Client: The target is a DUF1311 domain-containing protein from Alphaproteobacteria: MIRKILAAALVAAPLSATSVLADADLGKEDSCKYQGQVMSAVQQARLDRVPQAQVEDTIRATSPDWPANFSNAIPQLTAHVYQMKRRDLKQYDLGEVFEAQCLENWEQIQTMKKNLADN

The starting nanobody is: QVQLQESGGGLVQPGGSLRLSCAASGTSLSLNNIGWYRQAPGKERELVASIIFFINIDYAESVEGRFTISRDNVKNTLYLQMNSLKPEDTAMYYCRDYNSGSWGQGTQVTVSS

The predicted pose of the binder on its target:
Amino acid sequence: MIRKILAAALVAAPLSATSVLADADLGKEDSCKYQGQVMSAVQQARLDRVPQAQVEDTIRATSPDWPANFSNAIPQLTAHVYQMKRRDLKQYDLGEVFEAQCLENWEQIQTMKKNLADN
Amino acid sequence: QVQLQESGGGLVQPGGSLRLSCAASGTSLSLNNIGWYRQAPGKERELVASIIFFINIDYAESVEGRFTISRDNVKNTLYLQMNSLKPEDTAMYYCRDYNSGSWGQGTQVTVSS
Repeated sequence: MIRKILAAALVAAPLSATSVLADADLGKEDSCKYQGQVMSAVQQARLDRVPQAQVEDTIRATSPDWPANFSNAIPQLTAHVYQMKRRDLKQYDLGEVFEAQCLENWEQIQTMKKNLADN
Repeated sequence: QVQLQESGGGLVQPGGSLRLSCAASGTSLSLNNIGWYRQAPGKERELVASIIFFINIDYAESVEGRFTISRDNVKNTLYLQMNSLKPEDTAMYYCRDYNSGSWGQGTQVTVSS
């Protein structure tokens, strides 16, 4: 696996039409809202008894409103949600909890995302 | 009331393995930020491994590649698999639930020949 360090921030944001600057402009509130929506969709799939292996395809087929890269989290969230007790799934709104934890831990989460992208 | 009970510690030779468990009651670990800490005699308690934001795992540099944190949401239990143990891993190991701020009583790990 070859990973390139994105030096685009050091190159003074070239004038090309690439989406690098668009990602930098997505703010904490919108990012956490979308992440919550992804978790909510995974929770709903579990409540609807979608087989675990089909969750990602099922959600992507709905053409969700969030930017497409947020769907990349679906497999990991599915593994967690499909191991949860049914009581917790019925008692908590996981989308709301996930959004709140995203806001609460924003700086730490951004550091983790950067490290994973550089690997 | 949140209660955390660690187990699985013991005496082991260098290079050996142990698996620690932390059984929780009064809270659901599947929703919480949680982790393992350790404290050697005369030292401050230090973070060893954590799970935050549901699925994000972090390790102290000194244990990365040797220790594995995991969670069983059905059993409401946190685990720490410790491989390739070294004498410097000797410590009292604690689990923590960050949401309540609760700690367990700890389990002793001693790595000595």

How does it sit?

Consultant: All structures and outcomes here are computed predictions, not assay measurements. Numbering is sequential along each chain, not by antibody convention.

The binder meets a largely helical surface. In CDR2, Phe53 and Phe54 lie against target residues including Phe98 and Gln101, flanked by Ile52, Ile55 and Asn56. In CDR1, Ser28, Ser30 and Leu31 reach the target's Asp88, Met84 and Tyr92. Framework residues Arg71 and Asn73 touch its His80 and Gln83. This design is our reference until a mutant improves on it.

Client: What does N33Q do in CDR1?

Consultant: It is computed to be unfavorable. Asn33 only grazes the target's Gln101 and Asn105, and the mutant has no reliable pose. Such faint contacts don't explain the loss.

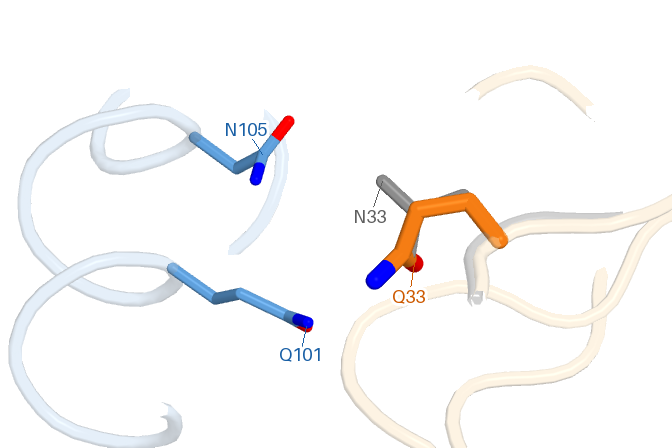
N33Q overlaid on the reference pose near Gln101 and Asn105, with the old side chain gray, the new orange and target residues blue. In every panel, a dashed line is a polar contact in that particular model; the text goes by what most predictions agree on, which may be fewer bonds.

Client: And S30P?

Consultant: This mutation is also computed to be unfavorable. Ser30 touches the target's Met84 and hydrogen-bonds through its backbone to His80. The mutant's placement is uncertain, but proline restricts the backbone and lacks an amide hydrogen, which may disturb that arrangement.

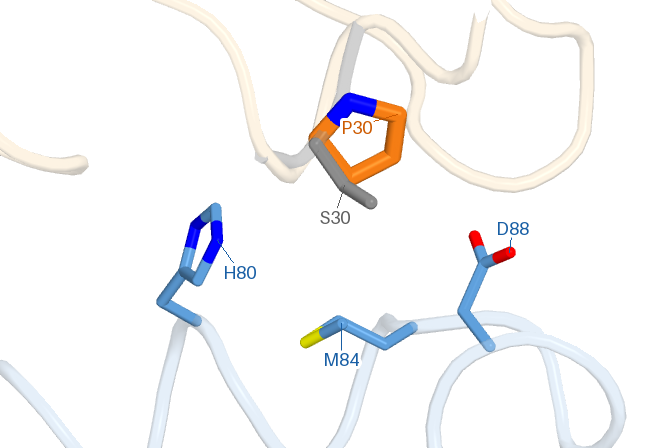
S30P overlaid on the reference pose near His80, Met84 and Asp88.

Client: What about N56Q in CDR2?

Consultant: It is computed to be neutral, so the reference stays. Asn56 rests against the target's Met112, whereas glutamine just brushes Ile109. The pose shifts, bringing binder Leu31 to target Met84 and binder Phe54 to target Leu94, perhaps offsetting the lost contact.

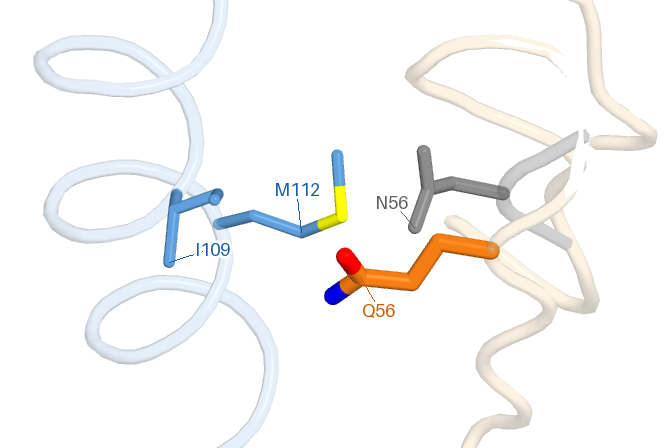
N56Q with the target's Ile109 and Met112.

Client: How does L31K fare?

Consultant: It is computed to be strongly unfavorable. Leu31 leans on the target's Tyr92, and its backbone bonds to Gln101. No dependable pose emerges with lysine, whose length and charge probably suit this nonpolar spot poorly.

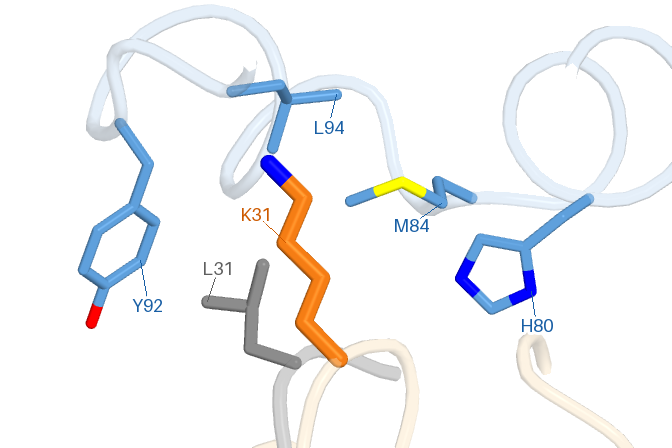
L31K overlaid on the reference pose near His80, Met84, Tyr92 and Leu94.

Client: What happens with F54L?

Consultant: The swap is computed to be unfavorable. Phe54 nestles among the target's Met39, His80, Val97, Phe98 and Gln101. Leucine stays hydrophobic but likely fills that space less well, and the mutant cannot be placed with confidence.

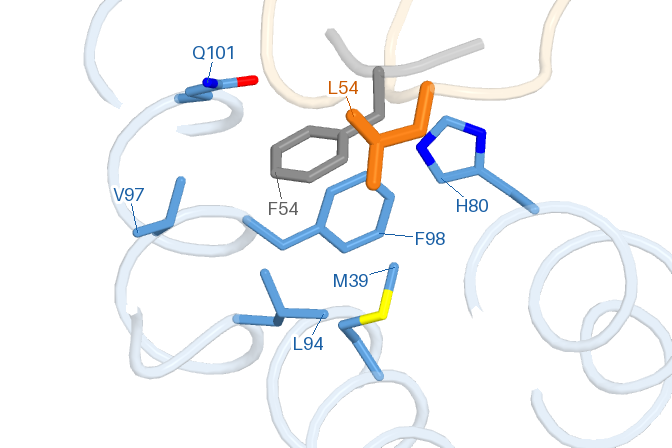
F54L amid the target's Met39, His80, Leu94, Val97, Phe98 and Gln101.

Client: And L31H?

Consultant: Histidine is computed to be highly unfavorable, leaving the pose unresolved. A rigid, polar ring may be a poor substitute for leucine against the target's Tyr92.

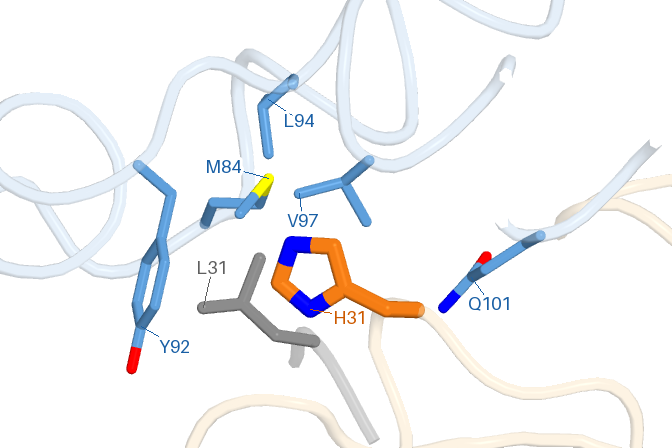
L31H with the target's Met84, Tyr92, Leu94, Val97 and Gln101.

Client: What about F54Y?

Consultant: That is computed to be very unfavorable, with no trustworthy pose. Tyrosine adds only a hydroxyl, but the largely nonpolar pocket around Phe54 may offer it neither room nor a hydrogen-bond partner.

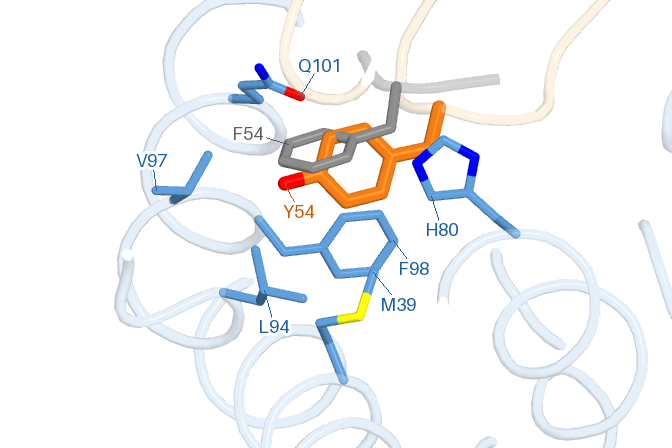
F54Y amid the target's Met39, His80, Leu94, Val97, Phe98 and Gln101.

Client: How does S30H do?

Consultant: It is computed to be markedly unfavorable. The mutant's position is unclear, though a ring could crowd the place where little Ser30 approaches the target's His80 and Met84.

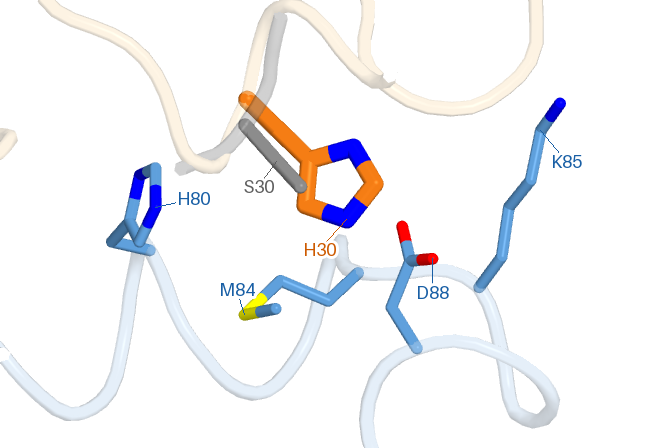
S30H overlaid on the reference pose near His80, Met84, Lys85 and Asp88.

Client: And S28Y, nearby?

Consultant: This one is computed to be strongly unfavorable, without a settled pose. Ser28 hydrogen-bonds to the target's Asp88. Tyrosine carries its hydroxyl much farther out, presumably too far to keep that bond.

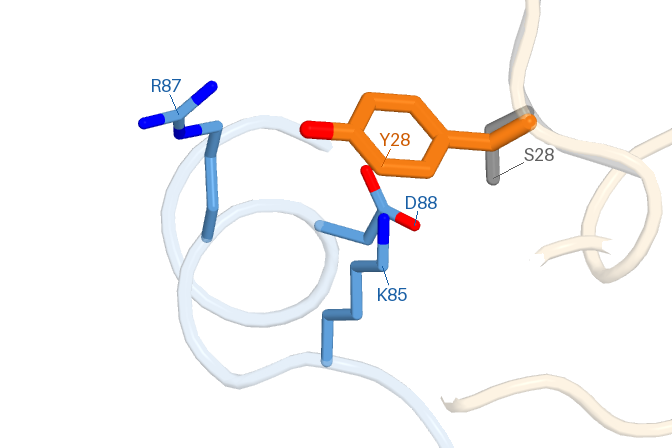
S28Y overlaid on the reference pose near Lys85, Arg87 and Asp88.

Client: What does L31W do?

Consultant: Tryptophan is computed to be very unfavorable, and no convincing pose results. Its bulk probably exceeds the room leucine occupies beside the target's Tyr92.

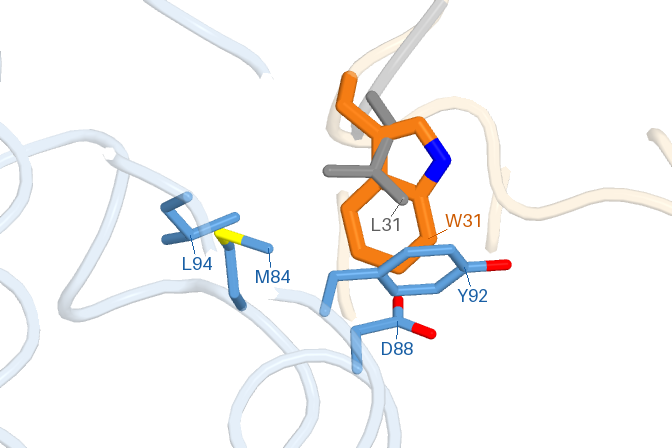
L31W overlaid on the reference pose near Met84, Asp88, Tyr92 and Leu94.

Client: And L31V?

Consultant: Valine is computed to be strongly favorable, and this mutant becomes the reference. It keeps leucine's contact with the target's Tyr92 and the backbone bond to Gln101, while binder Phe54 now reaches target Leu94. A shorter nonpolar side chain may let the loops seat more snugly.

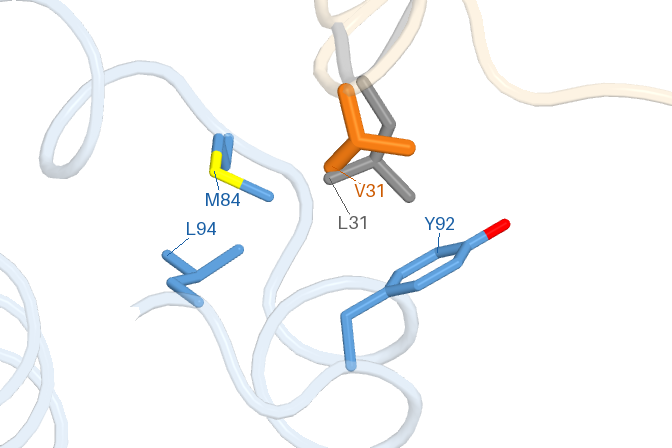
L31V with the target's Met84, Tyr92 and Leu94.

Client: With Val31 in place, what about F54Q?

Consultant: It is computed to be highly unfavorable, and the pose becomes uncertain. A flexible, polar amide likely cannot replace the ring's fit among the target's Met39, Leu94, Val97 and Phe98.

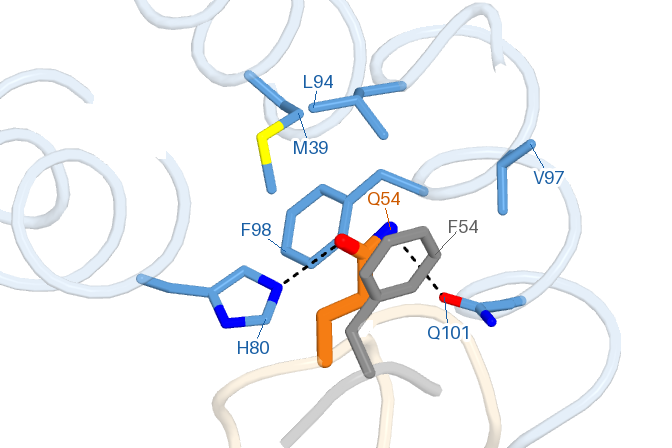
F54Q amid the target's Met39, His80, Leu94, Val97, Phe98 and Gln101.

Client: How does I57T fare in CDR2?

Consultant: The mutation is computed to be favorable, so it joins Val31 in the reference. Ile57 only skims the target's Met112, while Thr57 forms a backbone-to-backbone hydrogen bond with target Ile5. Binder Phe53 also gains a backbone bond to target Gln101. Since both bonds involve the binder's backbone, threonine's benefit may be indirect.

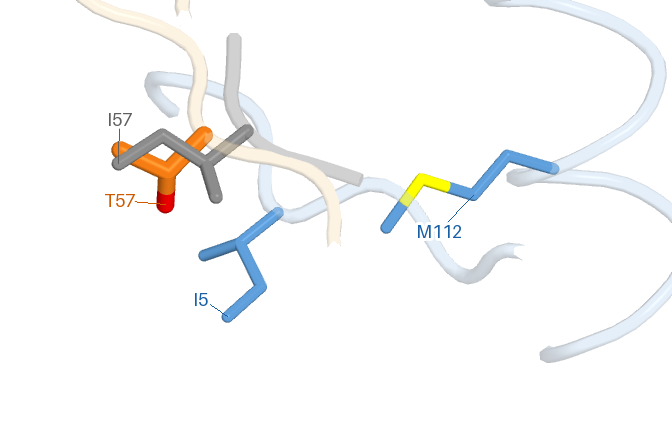
I57T with the target's Ile5 and Met112.

Client: And I55S?

Consultant: It is computed to be strongly unfavorable. In this reference, Ile55 lies against the target's Ala7, Gln76 and His80. Serine trades that packing for a hydrogen bond to Gln76, and binder Phe53 loses its backbone bond to target Gln101. The new bond apparently cannot repay those losses.

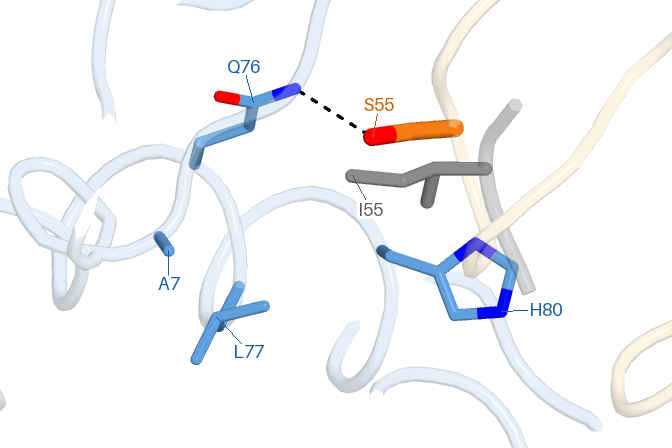
I55S with the target's Ala7, Gln76, Leu77 and His80.

Client: What about going back with V31L?

Consultant: The reversal is computed to be very unfavorable. Leucine keeps valine's contacts and adds the target's Met84. However, binder Ser28 loses a contact it now has with target Tyr92, and binder Phe53 loses its backbone bond to target Gln101. The extra length seems to cost contacts elsewhere.

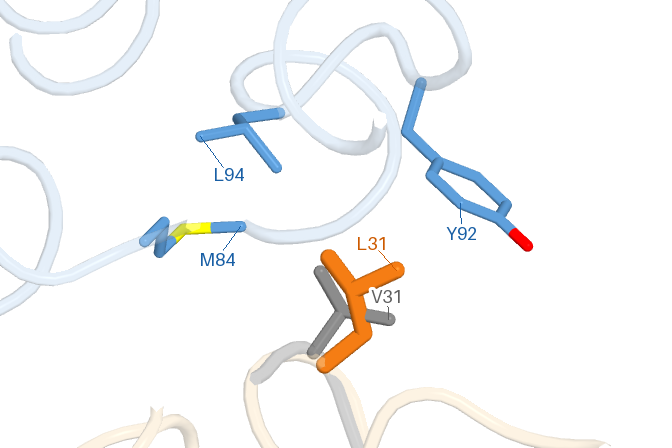
V31L with the target's Met84, Tyr92 and Leu94.

Client: What does S30G do?

Consultant: Glycine is computed to be unfavorable. The backbone bond to the target's His80 survives, but serine's contact with Met84 disappears. Together with the proline and histidine mutants, this suggests a small side chain on an ordinary backbone fits best.

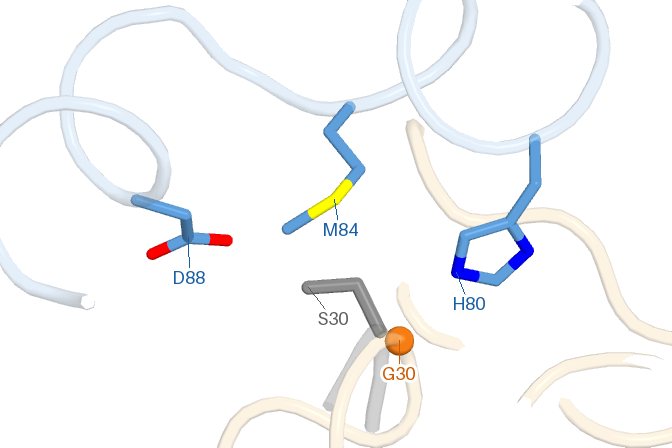
S30G with the target's His80, Met84 and Asp88.

Client: And F53Q?

Consultant: It is computed to be favorable, and the reference takes on Gln53. Like phenylalanine, glutamine lies against the target's Phe98, Gln101, Cys102 and Ile109. It gives up the backbone bond to Gln101 but hydrogen-bonds to Gln35 and the backbone of Phe98, so its amide probably satisfies polar groups that the ring could not.

Elsewhere, binder Ile52 gains target Ile109, binder Ile55 exchanges target His80 for Leu77, and binder Asn73 adds a backbone bond to target Gln83.

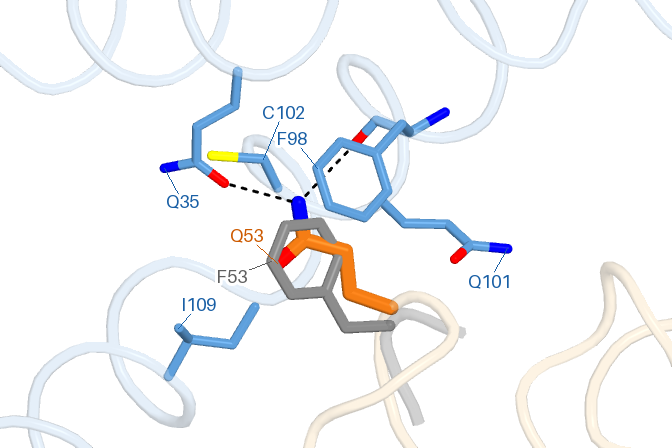
F53Q with the target's Gln35, Phe98, Gln101, Cys102 and Ile109.

Client: What about T57E?

Consultant: It is computed to be neutral, so Thr57 stays. In this reference threonine only grazes the target's Met112, as does glutamate, which may explain why the charge is tolerated. Binder Asn73 loses its backbone bond to target Gln83 without evident cost.

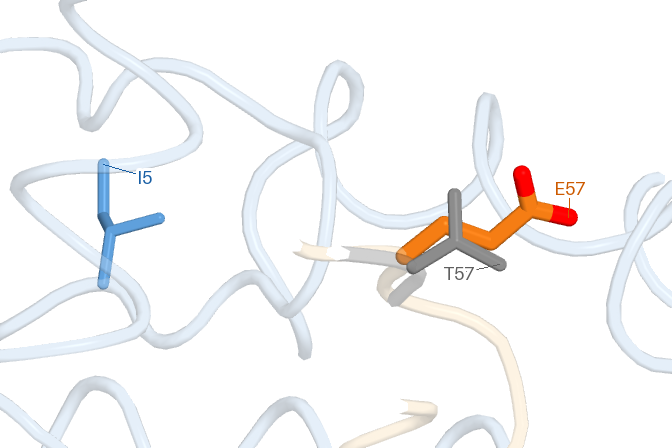
T57E with the target's Ile5.

Client: Which design comes out best overall?

Consultant: The one carrying L31V/F53Q/I57T, computed to be far more favorable than the start, with a confidently predicted interface: QVQLQESGGGLVQPGGSLRLSCAASGTSLSVNNIGWYRQAPGKERELVASIIQFINTDYAESVEGRFTISRDNVKNTLYLQMNSLKPEDTAMYYCRDYNSGSWGQGTQVTVSS

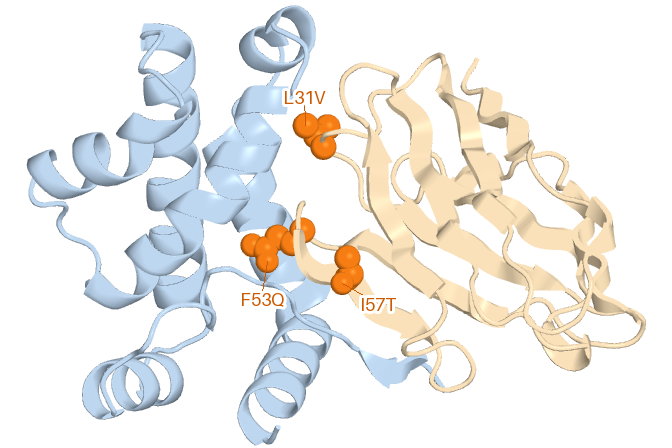
The final complex, with the target pale blue, the binder pale orange and the changed side chains as orange spheres.

Client: So what does this target want from a binder?

Consultant: In CDR2, the predictions favor phenylalanine at 54, filling the pocket lined by the target's Met39, His80, Leu94, Val97, Phe98 and Gln101. Next door they favor glutamine at 53, which combines packing with hydrogen bonds, and nonpolar isoleucine at 55 against the target's Gln76 and Leu77. In CDR1, they favor compact valine at 31 beside target Tyr92, and serines at 28 and 30 for target Asp88, His80 and Met84.

Binder Ile52, Asp58, Arg71 and Asn73 also contribute to the final interface, though their preferences are untested. Position 56 tolerates glutamine, and 57 does better with threonine than isoleucine while also accepting glutamate.

The predictions argue against larger side chains at 28, 30, 31 and 33, proline or glycine at 30, and serine at 55. They also disfavor every replacement tried for Phe54, even one that adds just a hydroxyl.